# Fitting an antibody Fv to a basic, proline-bearing face of Rpo5

Arginine and lysine side chains lie close to prolines and exposed backbone at this site on Rpo5, a DNA-directed RNA polymerase subunit from Pyrobaculum aerophilum. A binder therefore had to accommodate charges, nonpolar rings and peptide groups within one footprint.

Target sequence: MSRISLGVKEVTVIPREEAKELLKRMKLRPWQLPWIRASDPLAQKAGAKPGDVLKIVRESPTAGEAVVYRLVVPG

Starting Fv: VH: QVQLVESGGGVVQPGRSLRLSCAASGFTFDDYDMHWVRQAPGKGLEWVAVIYDLLPKQYYTDSVKGRFTISRDNSKNTLYLQMNTLRAEDTAVYYCARELRKQLKIYYYILDVWGKGTTVTVSS VL: DIQMTQSPSSLSASVGDRVTITCRASQSIGSYLNWYQQKPGKAPKLLIYAASNLESGVPSRFSGSGSGTDFTLTISSLQPEDFATYYCQQDRDYLLTFGGGTKVEIK

The two are predicted to dock like this:
């Protein structure tokens, strides 16, 4: 089993204020984030709904951790 | 004081249009997902539509798809419902409602603030 | 869509009675269920969220239970101000749905 398959350490919904600050720093509109369906097990584990931004912390072989953000969409 | 006030209801003939407004005050309107919920005379609550803060999509109950459009103007702190091709079964009190995120171990969502409602009557 | 079936549609009760209202979902919704109270001419008011959590300011005679598909609202000792219509509402899906309502009337 690869480290990537085992590598999700944490999944959380971030507060809307923090999500907006993040998007501003990244110079992205919300829909330009990679998205994740609300039915995805990671989204469900966090209690996420469409319109939330999900923070996923993964193990990284080189950096210890990698953080990715996804927009929750219906489905 | 957190408040929502609907307006724009009235009596119209079938096939006509109305635009409802919902004026928000006492909170940062931009940060909230917003809903319309209606109640036909003597009947229960029926969810109508949602518009989001961050997601650029709107969703509707099946009976209004293609006829109703939910929108918002954050600079005016106002939510709208454009209702086209009105039918008798659209007769109802229309409420706007704010969705609030409740924090327990995981997140839950409620409609915590409702307006007083505005009445739409569709009859010939 | 997730359909919510609420029963009974109405009931008559006296002050002091224990009242039980049930709500069934067409599929599992976990604990994503809210209860609202509505009095004539007024907007609904939240009573219970996440199946069993009492909203601030709601009297402790109200309680909720259940998970999955079957849920119950209980009023342990009915008071005069509790004569109203009660609605369950699921928030598991972004397409929200309400139960048909239960009208609680004076016997």
């Amino acid at each position: 089993m690869s480290r990537i398959s085992l590598g999700v350490k944490e999944v959380t919904v971030i507060p809307r204020e923090e999500a907006k600050e993040l998007l501003k720093r990244m110079k992205l509109r919300p829909w330009q984030l990679p998205w994740i369906r609300a039915s995805d097990p990671l989204a469900q584990k966090a209690g996420a709904k469409p319109g939330d931004v999900l923070k996923i912390v993964r193990e990284s072989p080189t950096a210890g951790e990698a953080v990715v953000y996804r927009l929750v969409v219906p489905g | 004081q957190v408040q929502l006030v609907e307006s724009g209801g009235g009596v119209v003939q079938p096939g006509r249009s109305l635009r409802l407004s919902c004026a928000a005050s006492g909170f940062t309107f931009d940060d909230y997902d917003m809903h319309w919920v209606r109640q036909a005379p003597g009947k229960g609550l029926e969810w109508v539509a949602v518009i989001y803060d961050l997601l650029p999509k709107q969703y509707y109950t099946d009976s209004v798809k293609g006829r109703f459009t939910i929108s918002r103007d954050n600079s005016k702190n106002t939510l709208y419902l454009q209702m086209n091709t009105l039918r008798a079964e659209d007769t109802a009190v229309y409420y706007c409602a704010r969705e609030l995120r409740k924090q327990l171990k995981i997140y839950y969502y409620i409609l915590d603030v409702w307006g007083k409602g505005t009445t739409v009557t569709v009859s010939s | 869509d997730i359909q919510m079936t609420q029963s009974p549609s109405s009931l008559s009760a006296s002050v002091g009675d224990r009242v039980t209202i049930t709500c069934r979902a067409s599929q599992s919704i976990g604990s994503y269920l809210n209860w609202y109270q509505q009095k004539p001419g007024k907007a609904p008011k939240l009573l219970i969220y996440a199946a069993s959590n009492l909203e601030s300011g709601v009297p402790s005679r109200f309680s909720g239970s259940g998970s999955g598909t079957d849920f119950t609202l209980t009023i342990s000792s009915l008071q005069p101000e509790d004569f109203a219509t009660y609605y369950c509402q699921q928030d598991r899906d972004y397409l929200l749905t309400f139960g048909g309502g239960t009208k609680v009337e004076i016997k």

Every structure and outcome described here was computed, and none was measured. Binder residues carry H: or L: for the heavy or light chain and are numbered sequentially along each; target residues have no prefix. Each trial modified the best design so far, termed the incumbent.

## Heavy-chain loops around the basic side chains

Trial 1 combined H:D30->E with H:P56->N and underperformed the starting design in silico. H:D30 had formed a backbone hydrogen bond to K20, while H:P56 lay against W31. The variant could not be placed reliably, so its contacts were unknown, but replacing proline may have cost both ring packing and loop rigidity.

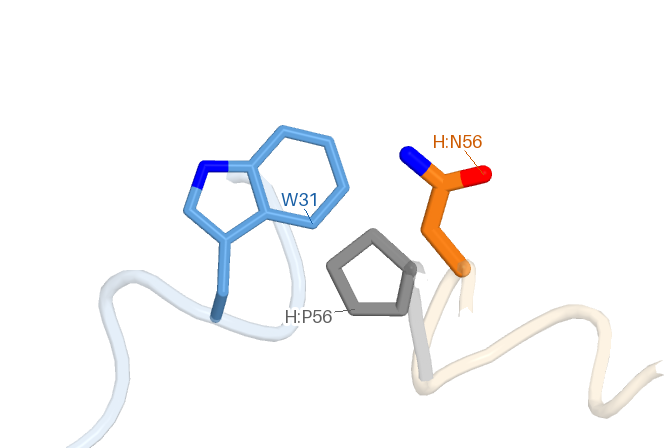
H:P56->N beside W31, with the old side chain gray, the new one orange and the target blue. Here and below, any dashes link polar atoms that lie close in one sampled model; the text counts only contacts that most of the models share.

In trial 2, H:D33->Y with H:Y109->F was disfavored by the calculation. H:D33 had formed a salt bridge with R16, and H:Y109 had rested on K49 while hydrogen bonding to D52 and the G47 backbone. No dependable pose emerged. Loss of either the carboxylate or the hydroxyl could account for the result.

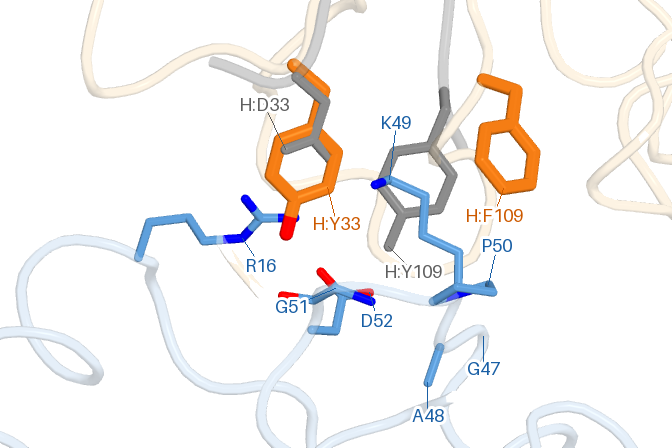
H:D33->Y and H:Y109->F overlaid on the earlier pose, near R16, G47, K49 and D52.

Trial 3, H:Y52->H with H:Y109->R, underperformed in silico. H:Y52 had covered P50, for which histidine offered a smaller, more polar ring. Although the new geometry was uncertain, arginine might also have brought unwelcome positive charge toward K49.

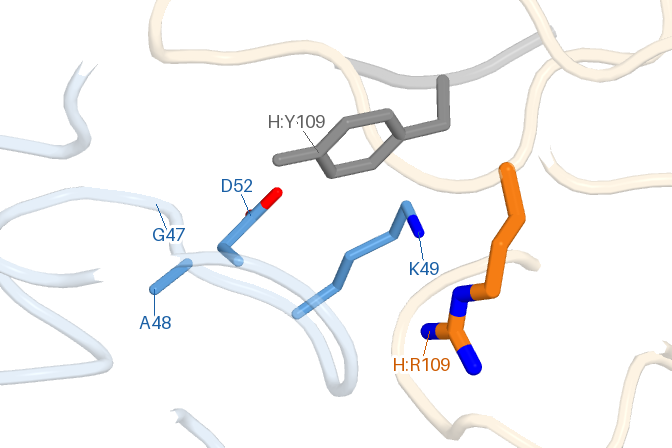
H:Y109->R overlaid on the earlier pose, near G47, K49 and D52.

## The proline patch and its neighbors

The calculation disfavored trial 4, which paired H:L54->I with H:L55->F. H:L54 had fitted against R16, K20 and P30, and H:L55 against P50 and P74. Both replacements were hydrophobic, suggesting that shape mattered at one or both positions, though no trustworthy complex was available to confirm this.

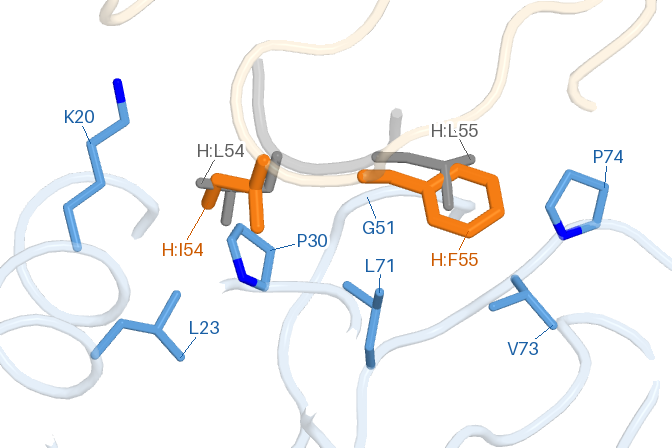
H:L54->I and H:L55->F with target residues including K20, P30, L71 and P74.

Trial 5 introduced H:Y52->D and H:Y109->Q and underperformed in silico. The substitutions removed the aromatic rings that had lain on P50 and K49. The binding mode was unresolved, but smaller polar groups would plausibly cover those surfaces less well.

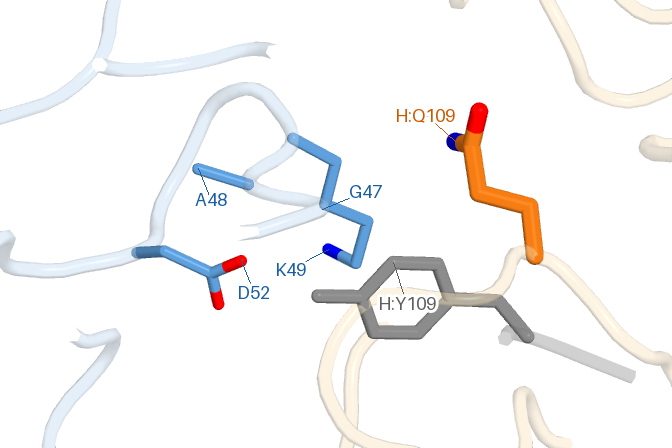
H:Y109->Q superimposed on the earlier pose, beside G47, K49 and D52.

H:Y59->R and H:Y107->E, tested in trial 6, were disfavored by the calculation. The tyrosines had contacted P74 and V13, respectively. Charged groups may have suited these nonpolar partners poorly, although the variant's own contacts could not be assigned.

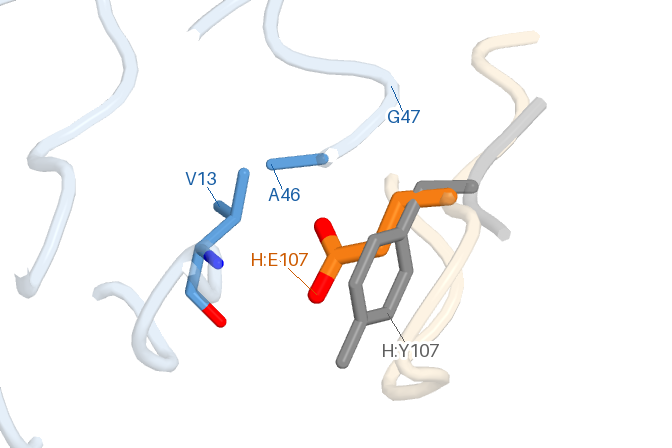
H:Y107->E with V13, A46 and G47.

Trial 7 joined H:Y52->T to H:E99->D and underperformed the incumbent in silico. Threonine removed the ring over P50, while aspartate shortened the side chain that had formed a salt bridge with K49. Without a reliable model, insufficient reach remained only a possible explanation.

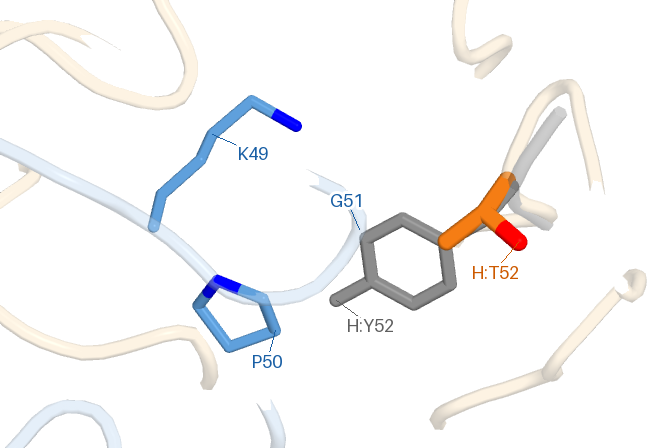
H:Y52->T laid onto the earlier pose, near K49, P50 and G51.

In trial 8, the calculation disfavored H:Y59->S with L:Y94->R. Both tyrosines had touched P74, and L:Y94 also met P50. The variant's placement was uncertain, but it probably lost aromatic cover over the prolines. The starting design remained the incumbent.

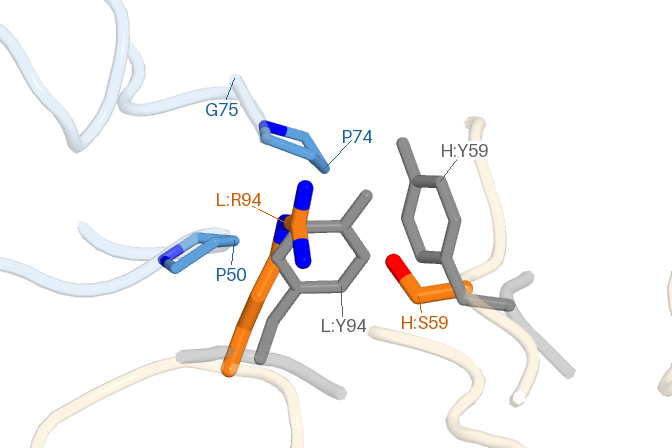
L:Y94->R and H:Y59->S with P50, P74 and G75.

Trial 9, H:Y52->F with L:Y94->F, outperformed the incumbent in silico by a wide margin, and both substitutions were carried forward. H:F52 retained the contact with P50, and L:F94 those with P50 and P74. Nearby, H:L55 gained packing against G51 and L71. Removing the hydroxyls while keeping the rings may have eased burial of this nonpolar patch, although the two contributions were not separated.

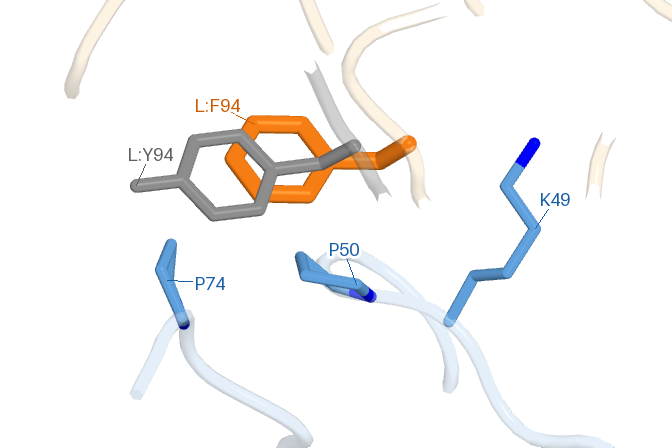
L:Y94->F with K49, P50 and P74.

## The R16–K20 helix, the V13–G47 surface and the periphery

Trial 10 combined H:D31->N with H:Y107->A and was favored by the calculation, becoming the incumbent. H:N31 exchanged the salt bridge to K20 for a hydrogen bond and lay against R16. H:A107 gave up the tyrosine's packing on V13 but formed a backbone-to-backbone hydrogen bond with A46. H:R101 now contacted V13, losing both its proximity to the like-charged R16 and a salt bridge with D52. The smaller alanine may have let the loop approach more closely, but either substitution could have contributed.

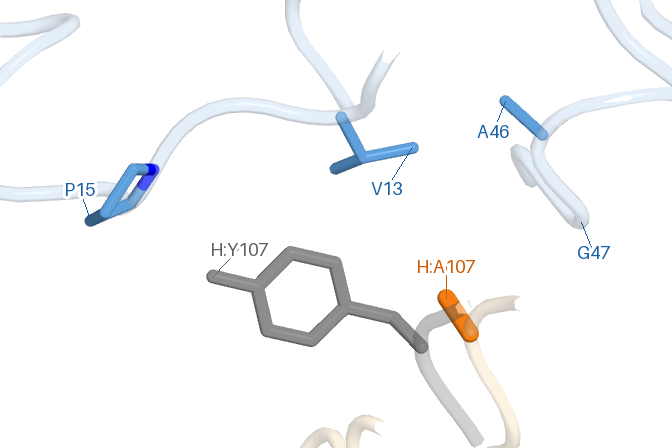
H:Y107->A with V13, P15, A46 and G47.

In trial 11, H:L104->G with L:N53->R outperformed the incumbent in silico, and both were retained. Neither position made a persistent target contact before or after. Elsewhere, H:R101 gained a hydrogen bond to the V13 backbone and H:A107 settled against G47, while H:I106 left A46 and G47. Glycine may have allowed CDR-H3 to rearrange, but the contacts did not establish the cause.

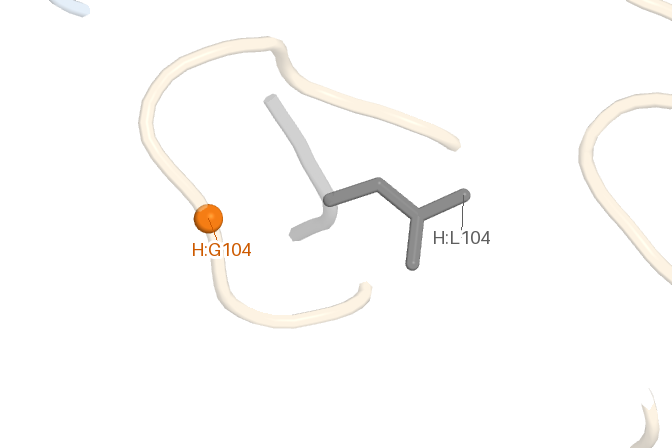
H:L104->G, with no target residue near enough to be drawn.

Trial 12, H:N31->E with H:A107->Y, was strongly disfavored by the calculation. H:E31 lost the hydrogen bond to K20 and lay against the similarly charged E17. The restored tyrosine still touched V13 but lacked alanine's contacts with A46 and G47. H:R101 lost its bond to the V13 backbone and returned toward R16 and D52. Charge repulsion and a displaced loop were both plausible causes.

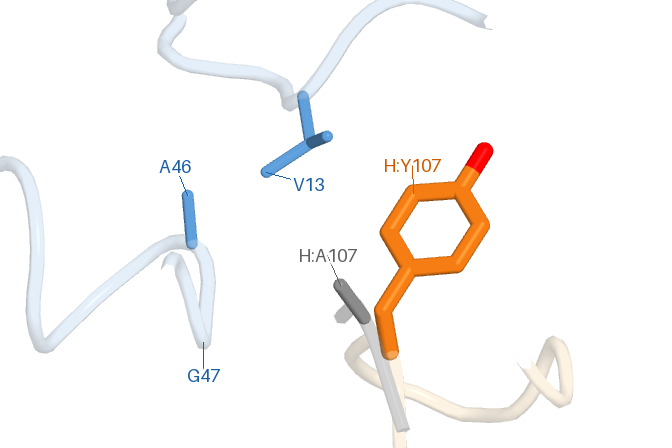
H:A107->Y with V13, A46 and G47.

With H:L54->N and H:A107->V, trial 13 underperformed severely in silico. In the incumbent, H:L54 lay against R16 and P30, and H:A107 met V13, A46 and G47. No reliable arrangement was found for the variant. Asparagine may have sacrificed nonpolar packing, and branched valine may have crowded the backbone hydrogen bond.

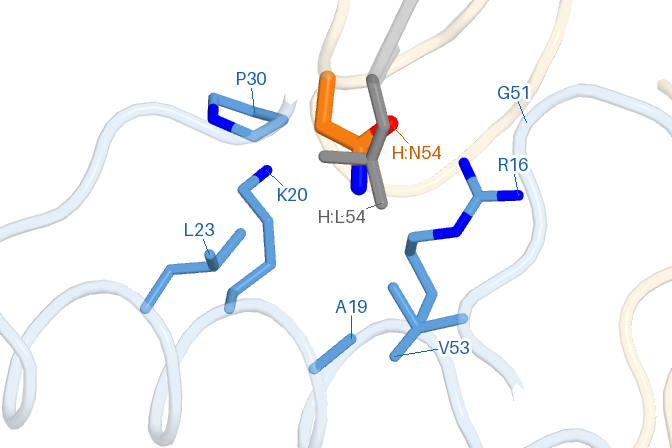
H:L54->N overlaid on the earlier pose, near R16, K20, L23 and P30.

Trial 14 paired H:N31->R with H:D53->F and was heavily disfavored by the calculation. H:D53 had formed salt bridges with R16 and K20, whereas phenylalanine only leaned on R16. H:R31 made a backbone hydrogen bond to R16 but placed its positive charge beside K20. H:L54 lost contact with R16 and gained L23. A new salt bridge from H:D30 to K20 apparently could not offset the poorer charge pairing.

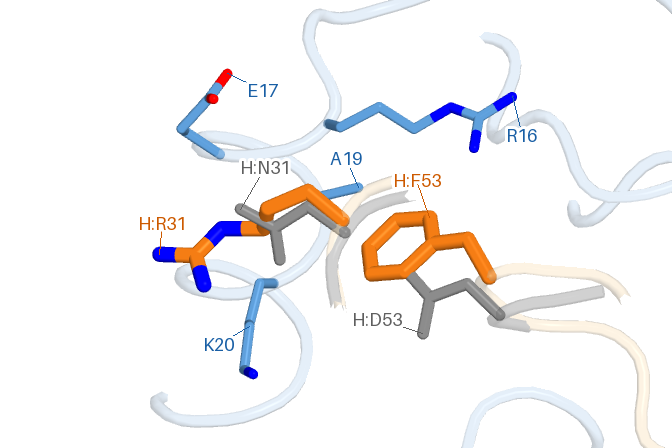
H:N31->R and H:D53->F with R16, E17, A19 and K20.

Trial 15, H:N31->D with L:R92->L, underperformed in silico and was not retained. Aspartate recovered the salt bridge with K20 but also sat near E17, where repulsion may have offset that gain. L:R92 had only grazed Q44, and leucine made similarly marginal contact with K49, although an effect of this substitution could not be excluded.

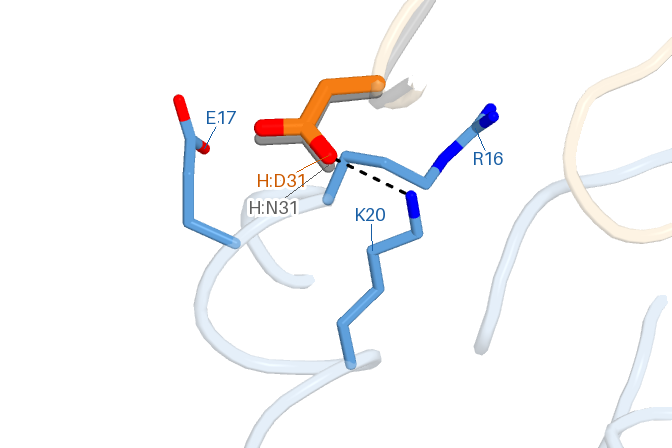
H:N31->D with R16, E17 and K20.

## The interface as a whole

The best design was that of trial 11, which carried H:D31->N, H:Y52->F, H:L104->G, H:Y107->A, L:N53->R and L:Y94->F. It far outperformed the starting Fv in silico, and its interface was predicted with confidence.

Final Fv: VH: QVQLVESGGGVVQPGRSLRLSCAASGFTFDNYDMHWVRQAPGKGLEWVAVIFDLLPKQYYTDSVKGRFTISRDNSKNTLYLQMNTLRAEDTAVYYCARELRKQGKIAYYILDVWGKGTTVTVSS VL: DIQMTQSPSSLSASVGDRVTITCRASQSIGSYLNWYQQKPGKAPKLLIYAASRLESGVPSRFSGSGSGTDFTLTISSLQPEDFATYYCQQDRDFLLTFGGGTKVEIK

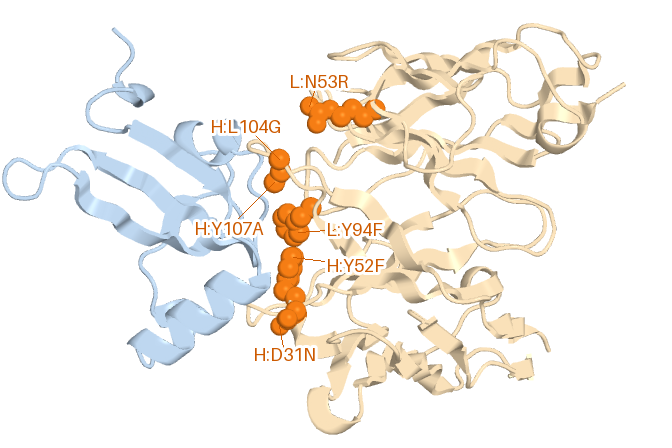
The final complex, with the target pale blue, the binder pale orange and side chains that differ from the start as orange spheres.

Because substitutions were always paired, preferences at single positions remained inferences. Over P50 and P74, the predictions favored phenylalanines at H:52 and L:94, supported by H:L55 and H:Y59, while H:L54 and H:P56 covered P30 and W31. For the basic residues, they favored keeping carboxylates: H:D33 and H:D53 at the R16–K20 helix, and H:E99 at K49, which also paired with the unvaried L:D91. H:Y109 supplied both a ring for K49 and a hydrogen bond to D52.

At the edges, the predictions favored neutral asparagine at H:31, near the opposite charges of K20 and E17, and small alanine at H:107, whose backbone could meet A46. They argued against charge at H:31, bulk at H:107, removal of the acids facing R16 and K20, and small polar or charged replacements for the rings covering the prolines.